Nanobody variants against a VapC family toxin

The target was a bacterial VapC family toxin of a type II toxin-antitoxin system.

Target sequence: MRLLLDTHVYLWVRADSDRLPLRFREAIADPRNMKFISSLSTAEIAVKRAVGKLDFDGPMHRPLVELGFDELSFSHEHARVLDSLPLKHRDPFDRMLIAQAIAEGLTLVTVDAKFSQYDVSLLPSV

Starting nanobody, numbered sequentially along the chain: QLQLVESGGGLVQAGGSLRLSCTASGRVNRMGWFRQGPGKEREFVALIFKTLKITYYADSVKGRFTISRDNAKNTLYLQMNSLKSEDTAVYYCAAERVDDEGYGYTMYWGKGTRVTVSS

The predicted pose of the binder on its target:
């Protein structure tokens, strides 16, 4: 599978959180799967840090790209897909991430039920 | 109140092996090893993810050191093979406990265990 993490799952992976569902842990740990992190998640994290909501830079911090994750940039083509995306909810980072997953044929890894309102491939959390 | 208790340090000849252990007294998320050589700053050695089983090593120890974790015993290990004089240091167990959102963390450190590699 070609997996795209949403920002919340990305944070759980980085933190080695017990909150990460078992099926997500199995899929992310499987070396046969490609695992992507979006520049949109990096941007969302940067916005949250600017308002004091995140503290990421501990002594054990490692960028996920150093741990075998691939980076994915948001492109003009992704923006064109976003333009045609139905307005099902208001989070712009979520909608941009959905558009990116559709355009690139990726499977989104998220626990957010709102993503199921879109015609996008989702990894089952159960 | 979280405590990290290291053991396994000692004197060893170059080319030899040691195994370090660290037991955590409670729930932790990520765990890792750091070291501080004579006159040097503390440096990263290795880390391990509990749930993802991802491991990451400093370049200076890749292929010689193996980090592992026994979740049932809540114990972290560092198997050190092909030891060099440059590996002489105090080795520190480190652990993170993170909040539910994964936004913040608390770092915990052991007291350290001394490793001396003689030529």
């Amino acid at each position: 599978m070609r997996l795209l993490l949403d920002t919340h799952v990305y944070l759980w992976v980085r933190a080695d959180s017990d909150r990460l569902p078992l099926r997500f842990r199995e899929a992310i740990a499987d070396p046969r799967n490609m695992k992507f992190i979006s520049s949109l998640s990096t941007a969302e994290i940067a916005v949250k840090r600017a308002v004091g909501k995140l503290d990421f830079d501990g002594p054990m911090h490692r960028p996920l790209v150093e741990l075998g994750f691939d980076e994915l940039s948001f492109s003009h083509e992704h923006a064109r897909v976003l333009d045609s995306l139905p307005l099902k909810h208001r989070d712009p980072f979520d909608r941009m991430l959905i558009a990116q997953a559709i355009a690139e044929g990726l499977t989104l890894v998220t626990v957010d039920a709102k993503f199921s309102q879109y015609d996008v491939s989702l990894l089952p959390s159960v | 109140q979280l405590q990290l208790v290291e053991s396994g340090g000692g004197l060893v000849q170059a080319g030899g092996s040691l195994r370090l252990s660290c037991t955590a007294s409670g729930r932790v998320n990520r765990m890792g090893w750091f070291r501080q050589g004579p006159g040097k700053e503390r440096e990263f050695v290795a880390l391990i993810f509990k749930t993802l089983k991802i491991t990451y090593y400093a370049d200076s120890v890749k292929g010689r050191f193996t980090i592992s974790r026994d979740n049932a015993k809540n114990t972290l290990y560092l198997q050190m093979n092909s030891l060099k004089s440059e590996d002489t240091a105090v080795y520190y167990c480190a652990a993170e406990r993170v909040d539910d959102e994964g936004y913040g963390y608390t770092m915990y450190w052991g007291k350290g265990t001394r490793v001396t590699v003689s030529s």

All structures and binding effects described here were computed, not measured.

In the first trial, the binder's Tyr103→Arg variant was predicted to bind far less tightly than the starting design. From CDR3, the tyrosine had rested against target Leu11 and Leu54, hydrogen-bonded to Lys48 and paired backbones with Asp55. The variant could not be placed reliably, so it is only an inference that this leucine- and lysine-lined spot disfavored a positive charge.

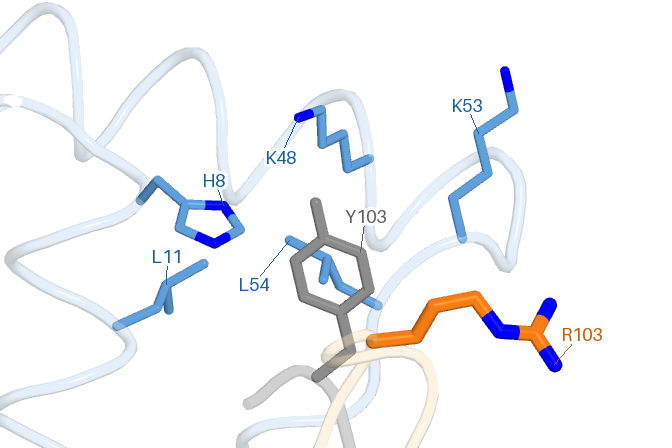
Tyr103→Arg near target Leu11, Lys48 and Leu54, with the old side chain gray, the new one orange and target residues blue. Dashes in these pictures mark polar contacts in a single prediction; the text follows the consensus of the predictions, so the two can differ.

With Arg30→Asp, in CDR1, the binder's modelled hold was far weaker. Arg30 had hydrogen-bonded to the backbone of target Arg14 and Met60 and lain against Asp16. No dependable pose emerged, but aspartate cannot donate such bonds and may have been repelled by Asp16.

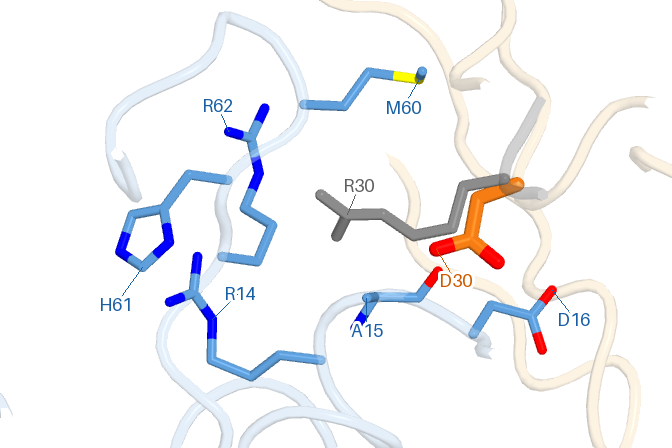
Arg30→Asp laid onto the earlier pose, near target Arg14, Asp16 and Met60.

The CDR2 swap Leu52→Asp was computed to destabilize binding. Leucine had sat among target Val13, Leu20, Arg25 and Ile28. Aspartate formed a salt bridge with Arg25 but gave up the packing, apparently a poor trade in so hydrophobic a patch.

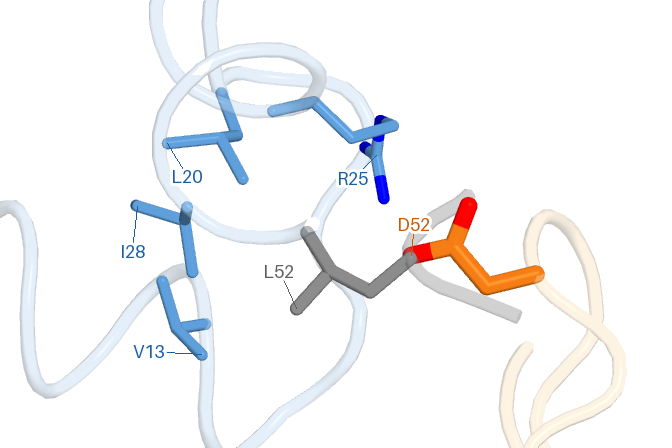
Leu52→Asp among target Val13, Leu20, Arg25 and Ile28.

Taken alone, Leu52→Phe was expected to bind more tightly than the start, and it became the running best. The ring kept the leucine's partners and also reached target Ala29 and Leu67, probably filling the patch more completely.

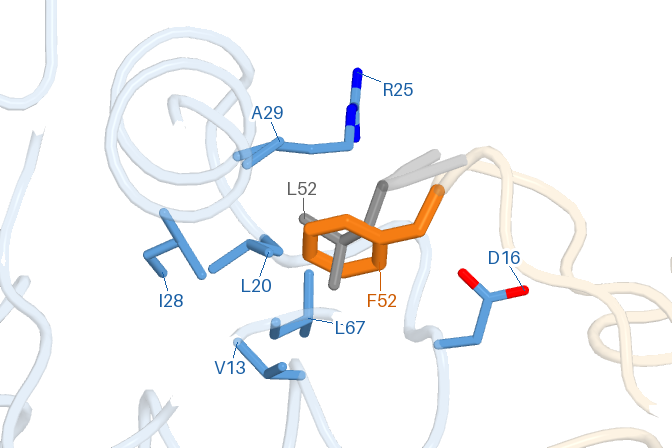
Leu52→Phe among target Val13, Leu20, Ile28, Ala29 and Leu67.

Added to that design, Arg30→Thr gave tighter predicted binding and was carried forward too. Threonine kept a hydrogen bond to the backbone of target Arg14 and exchanged the Asp16 and Met60 contacts for packing and hydrogen bonds with Ala15. The pose shifted: binder Asn29 met target Asp16 and Asp18, while binder Phe34 moved from target Pro59 and Met60 to Asp57. A short hydrogen-bond donor may have let the two backbones approach more closely.

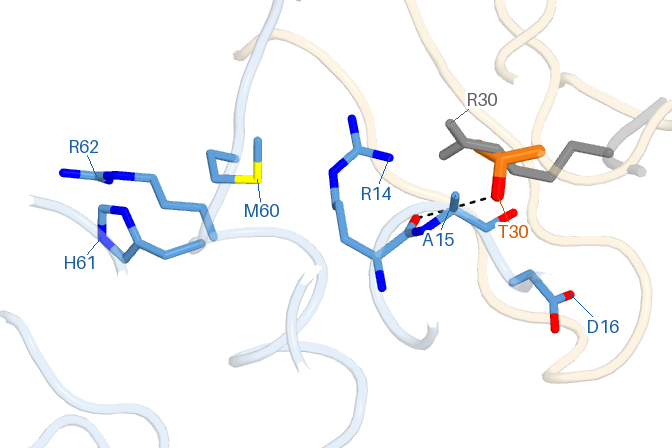
Arg30→Thr beside target Arg14, Ala15, Asp16 and Met60.

In the Phe52→Glu variant, the computed hold was weaker than the running best's. Phenylalanine had been lodged against target Val13, Leu20, Ile28 and their neighbors, whereas glutamate found no lasting partner, even with Arg25 nearby. As with aspartate, a carboxylate seemed unable to replace nonpolar packing.

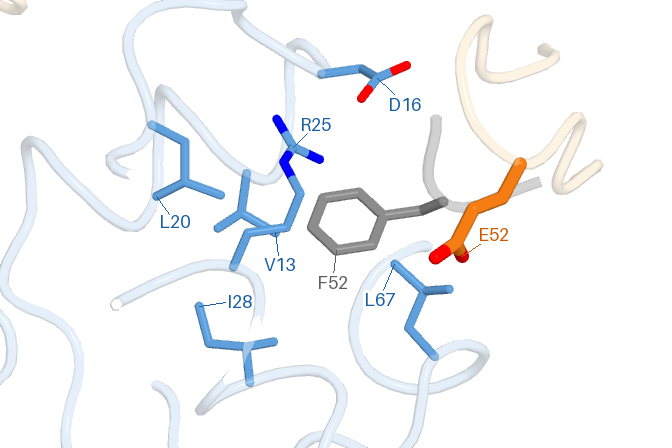
Phe52→Glu near target Val13, Leu20, Arg25 and Ile28.

Glu96→Ile, at the base of CDR3, was neutral for predicted binding and was not kept. A salt bridge with target Arg14 gave way to contact with target Phe56. Along with small adjustments elsewhere, the polar loss and hydrophobic gain may have cancelled.

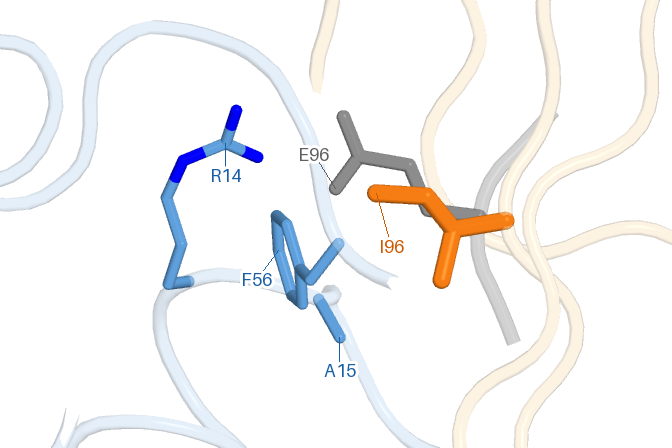
Glu96→Ile near target Arg14, Ala15 and Phe56.

On its own, the CDR3 swap Thr106→Asp was expected to loosen binding relative to the running best. Both residues only grazed target Asp55, while binder Tyr103 traded target Lys48 for His8. Repulsion between the aspartates is conceivable, but the contacts offer no clear explanation.

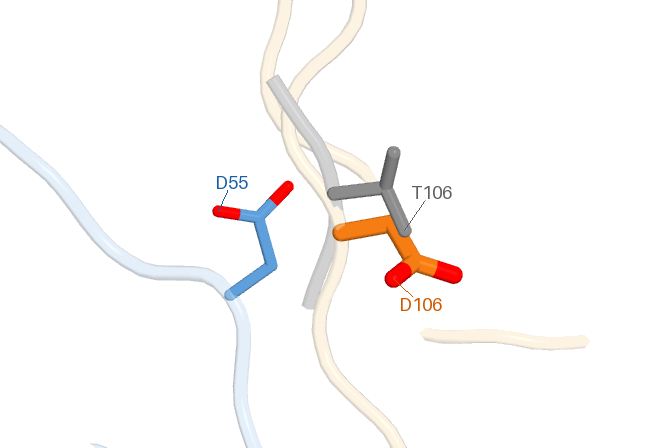
Thr106→Asp beside target Asp55.

The Tyr56→Asp variant was predicted to bind less tightly than the running best. At the far edge of CDR2, tyrosine had covered target Pro59, Arg62 and Pro63. Aspartate made a salt bridge with Arg62 but left the prolines and sat close to target Glu66. The pose also shifted, costing binder Asn29 and Thr30 some earlier contacts. Lost ring packing and neighboring like charges probably outweighed the bridge.

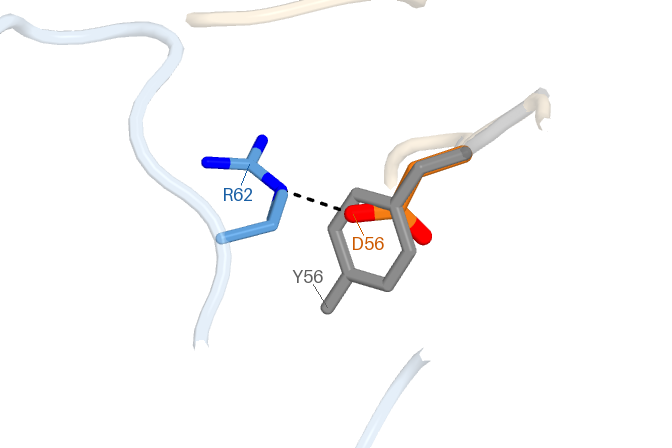
Tyr56→Asp beside target Arg62, with the old binder laid onto the new pose.

With Val98→Trp, in CDR3, the modelled grip was weaker. Valine had touched target Trp12, and tryptophan reached His8 and Leu11 as well. However, binder Thr30 lost its packing against target Ala15, and binder Tyr105 its backbone pairing with target Asp55. The bulky ring may have won its contacts at its neighbors' expense.

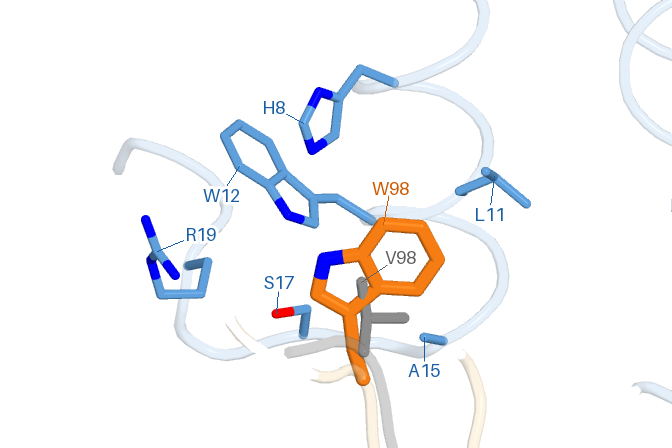
Val98→Trp near target His8, Leu11 and Trp12.

Thr30→Tyr was computed to be strongly destabilizing for binding. Threonine had fitted closely against the backbone of target Arg14 and Ala15, and the tyrosine variant gave no trustworthy pose. A rigid ring presumably could not fit where small threonine or flexible arginine could.

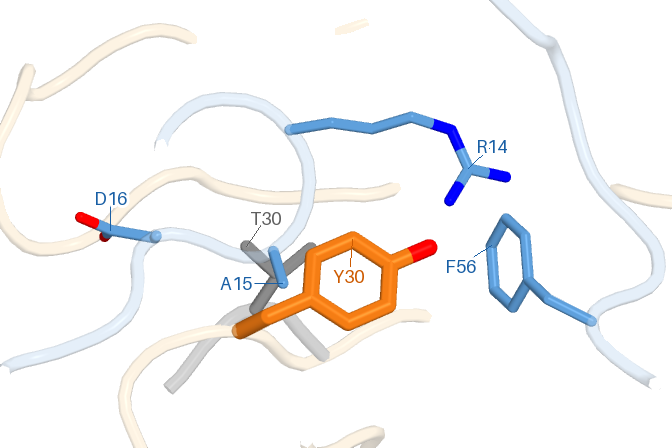
Thr30→Tyr near target Arg14, Ala15, Asp16 and Phe56.

By itself, Ile54→Gly in CDR2 was expected to tighten binding, and this variant became the running best. Isoleucine had leaned on target Leu67. Glycine scarcely reached it, but binder Phe49 took up the contact. Removing the side chain may have let the loop settle, though Phe49 had gained the same contact in variants that did not improve, so that alone is no explanation.

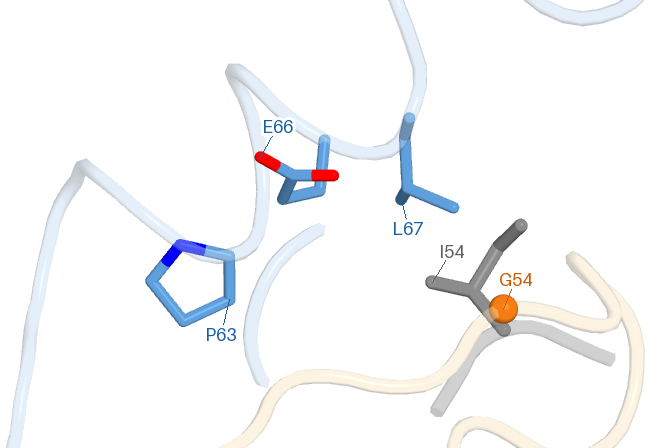
Ile54→Gly near target Pro63, Glu66 and Leu67.

The Met107→Thr variant was predicted to bind about as tightly as this new running best and was set aside. Late in CDR3, methionine had lain along target Asp55, Phe56 and Asp57. Threonine instead hydrogen-bonded to the Asp55 backbone, which plausibly made up for the lost packing.

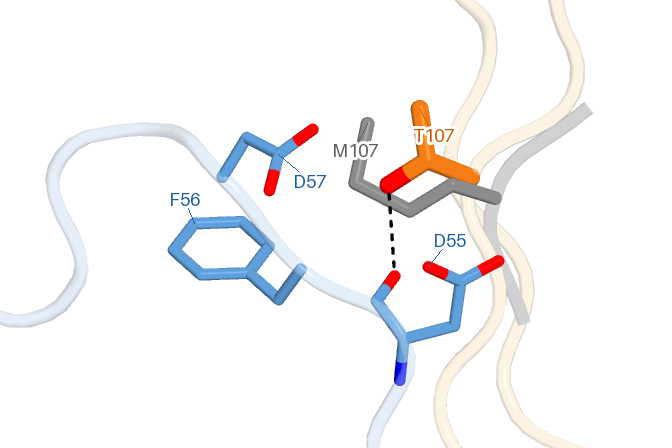
Met107→Thr alongside target Asp55, Phe56 and Asp57.

With Tyr105→Ile, the computed hold was essentially unchanged, and tyrosine stayed. Isoleucine lost this CDR3 position's backbone pairing with target Asp55 but still nestled against Leu11, Ala15 and Phe56, suggesting that hydrophobic bulk mattered more here than the ring or its hydroxyl.

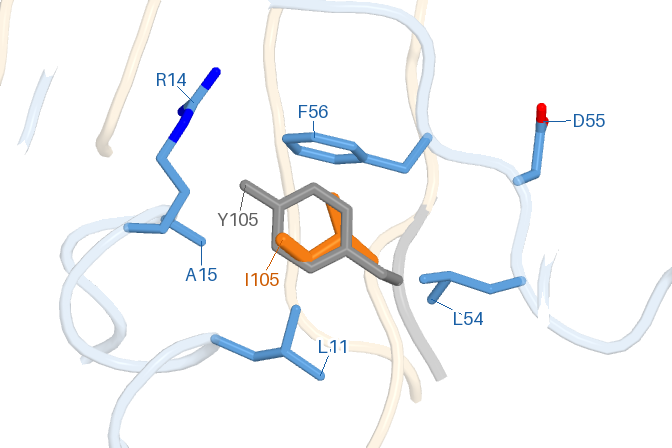
Tyr105→Ile among target Leu11, Ala15, Asp55 and Phe56.

Gly102→Lys, in the middle of CDR3, was neutral for modelled binding and was not adopted. Glycine's backbone had hydrogen-bonded to target His8, whereas lysine made no persistent contact. Gains elsewhere, including binder Tyr105 against target Leu54 and Asp55, may have compensated.

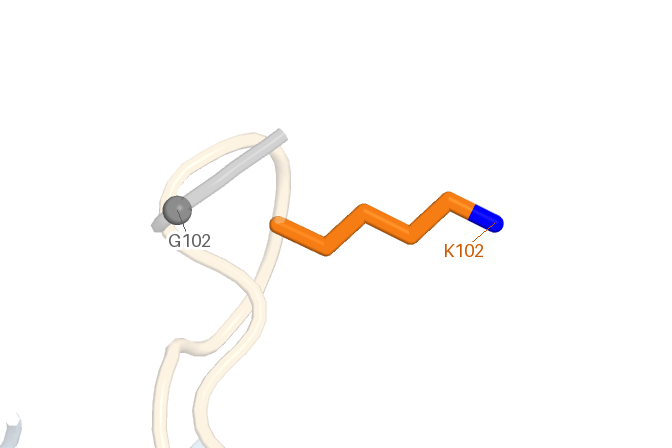
Gly102→Lys with the old binder laid onto the new pose and no target residue close enough to draw.

The best design of the series combined Leu52→Phe, Arg30→Thr and Ile54→Gly. Its interface was modelled with confidence, and its predicted binding was far better than the start's.

Final sequence: QLQLVESGGGLVQAGGSLRLSCTASGRVNTMGWFRQGPGKEREFVALIFKTFKGTYYADSVKGRFTISRDNAKNTLYLQMNSLKSEDTAVYYCAAERVDDEGYGYTMYWGKGTRVTVSS

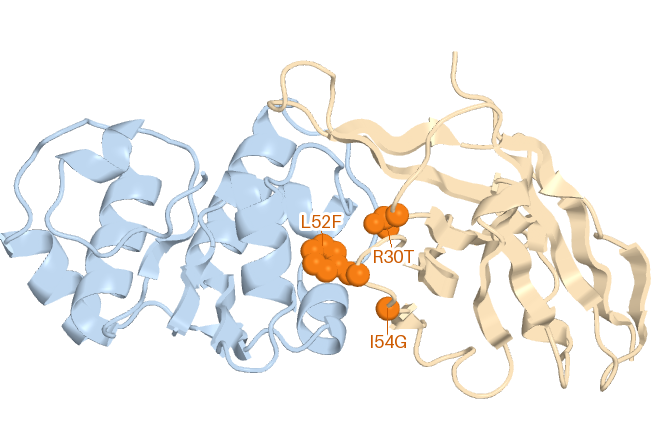
The whole final complex, with the target pale blue, the binder pale orange and the changed positions Thr30, Phe52 and Gly54 as orange spheres.

Against this target, the predictions favor a large hydrophobic side chain at binder position 52, facing target Val13, Leu20 and Ile28, with phenylalanine the best of those tried. At position 30 they favor a small hydrogen-bond donor against the backbone of target Arg14 and Ala15. They also favor keeping binder Tyr56 over target Pro59, Arg62 and Pro63, and keeping binder Tyr103, although that was tested only against arginine in the starting design. Smaller residues did better at 54 and 98, with glycine preferred to isoleucine and valine to tryptophan. Position 105 accepted either tyrosine or isoleucine, and 96, 102 and 107 each tolerated a change of chemistry.

The predictions argue against acidic side chains at binder positions 30, 52, 56 and 106, arginine at 103, and bulky rings at 30 or 98. At 52 and 56, they favor hydrophobic packing even over a new salt bridge to a target arginine.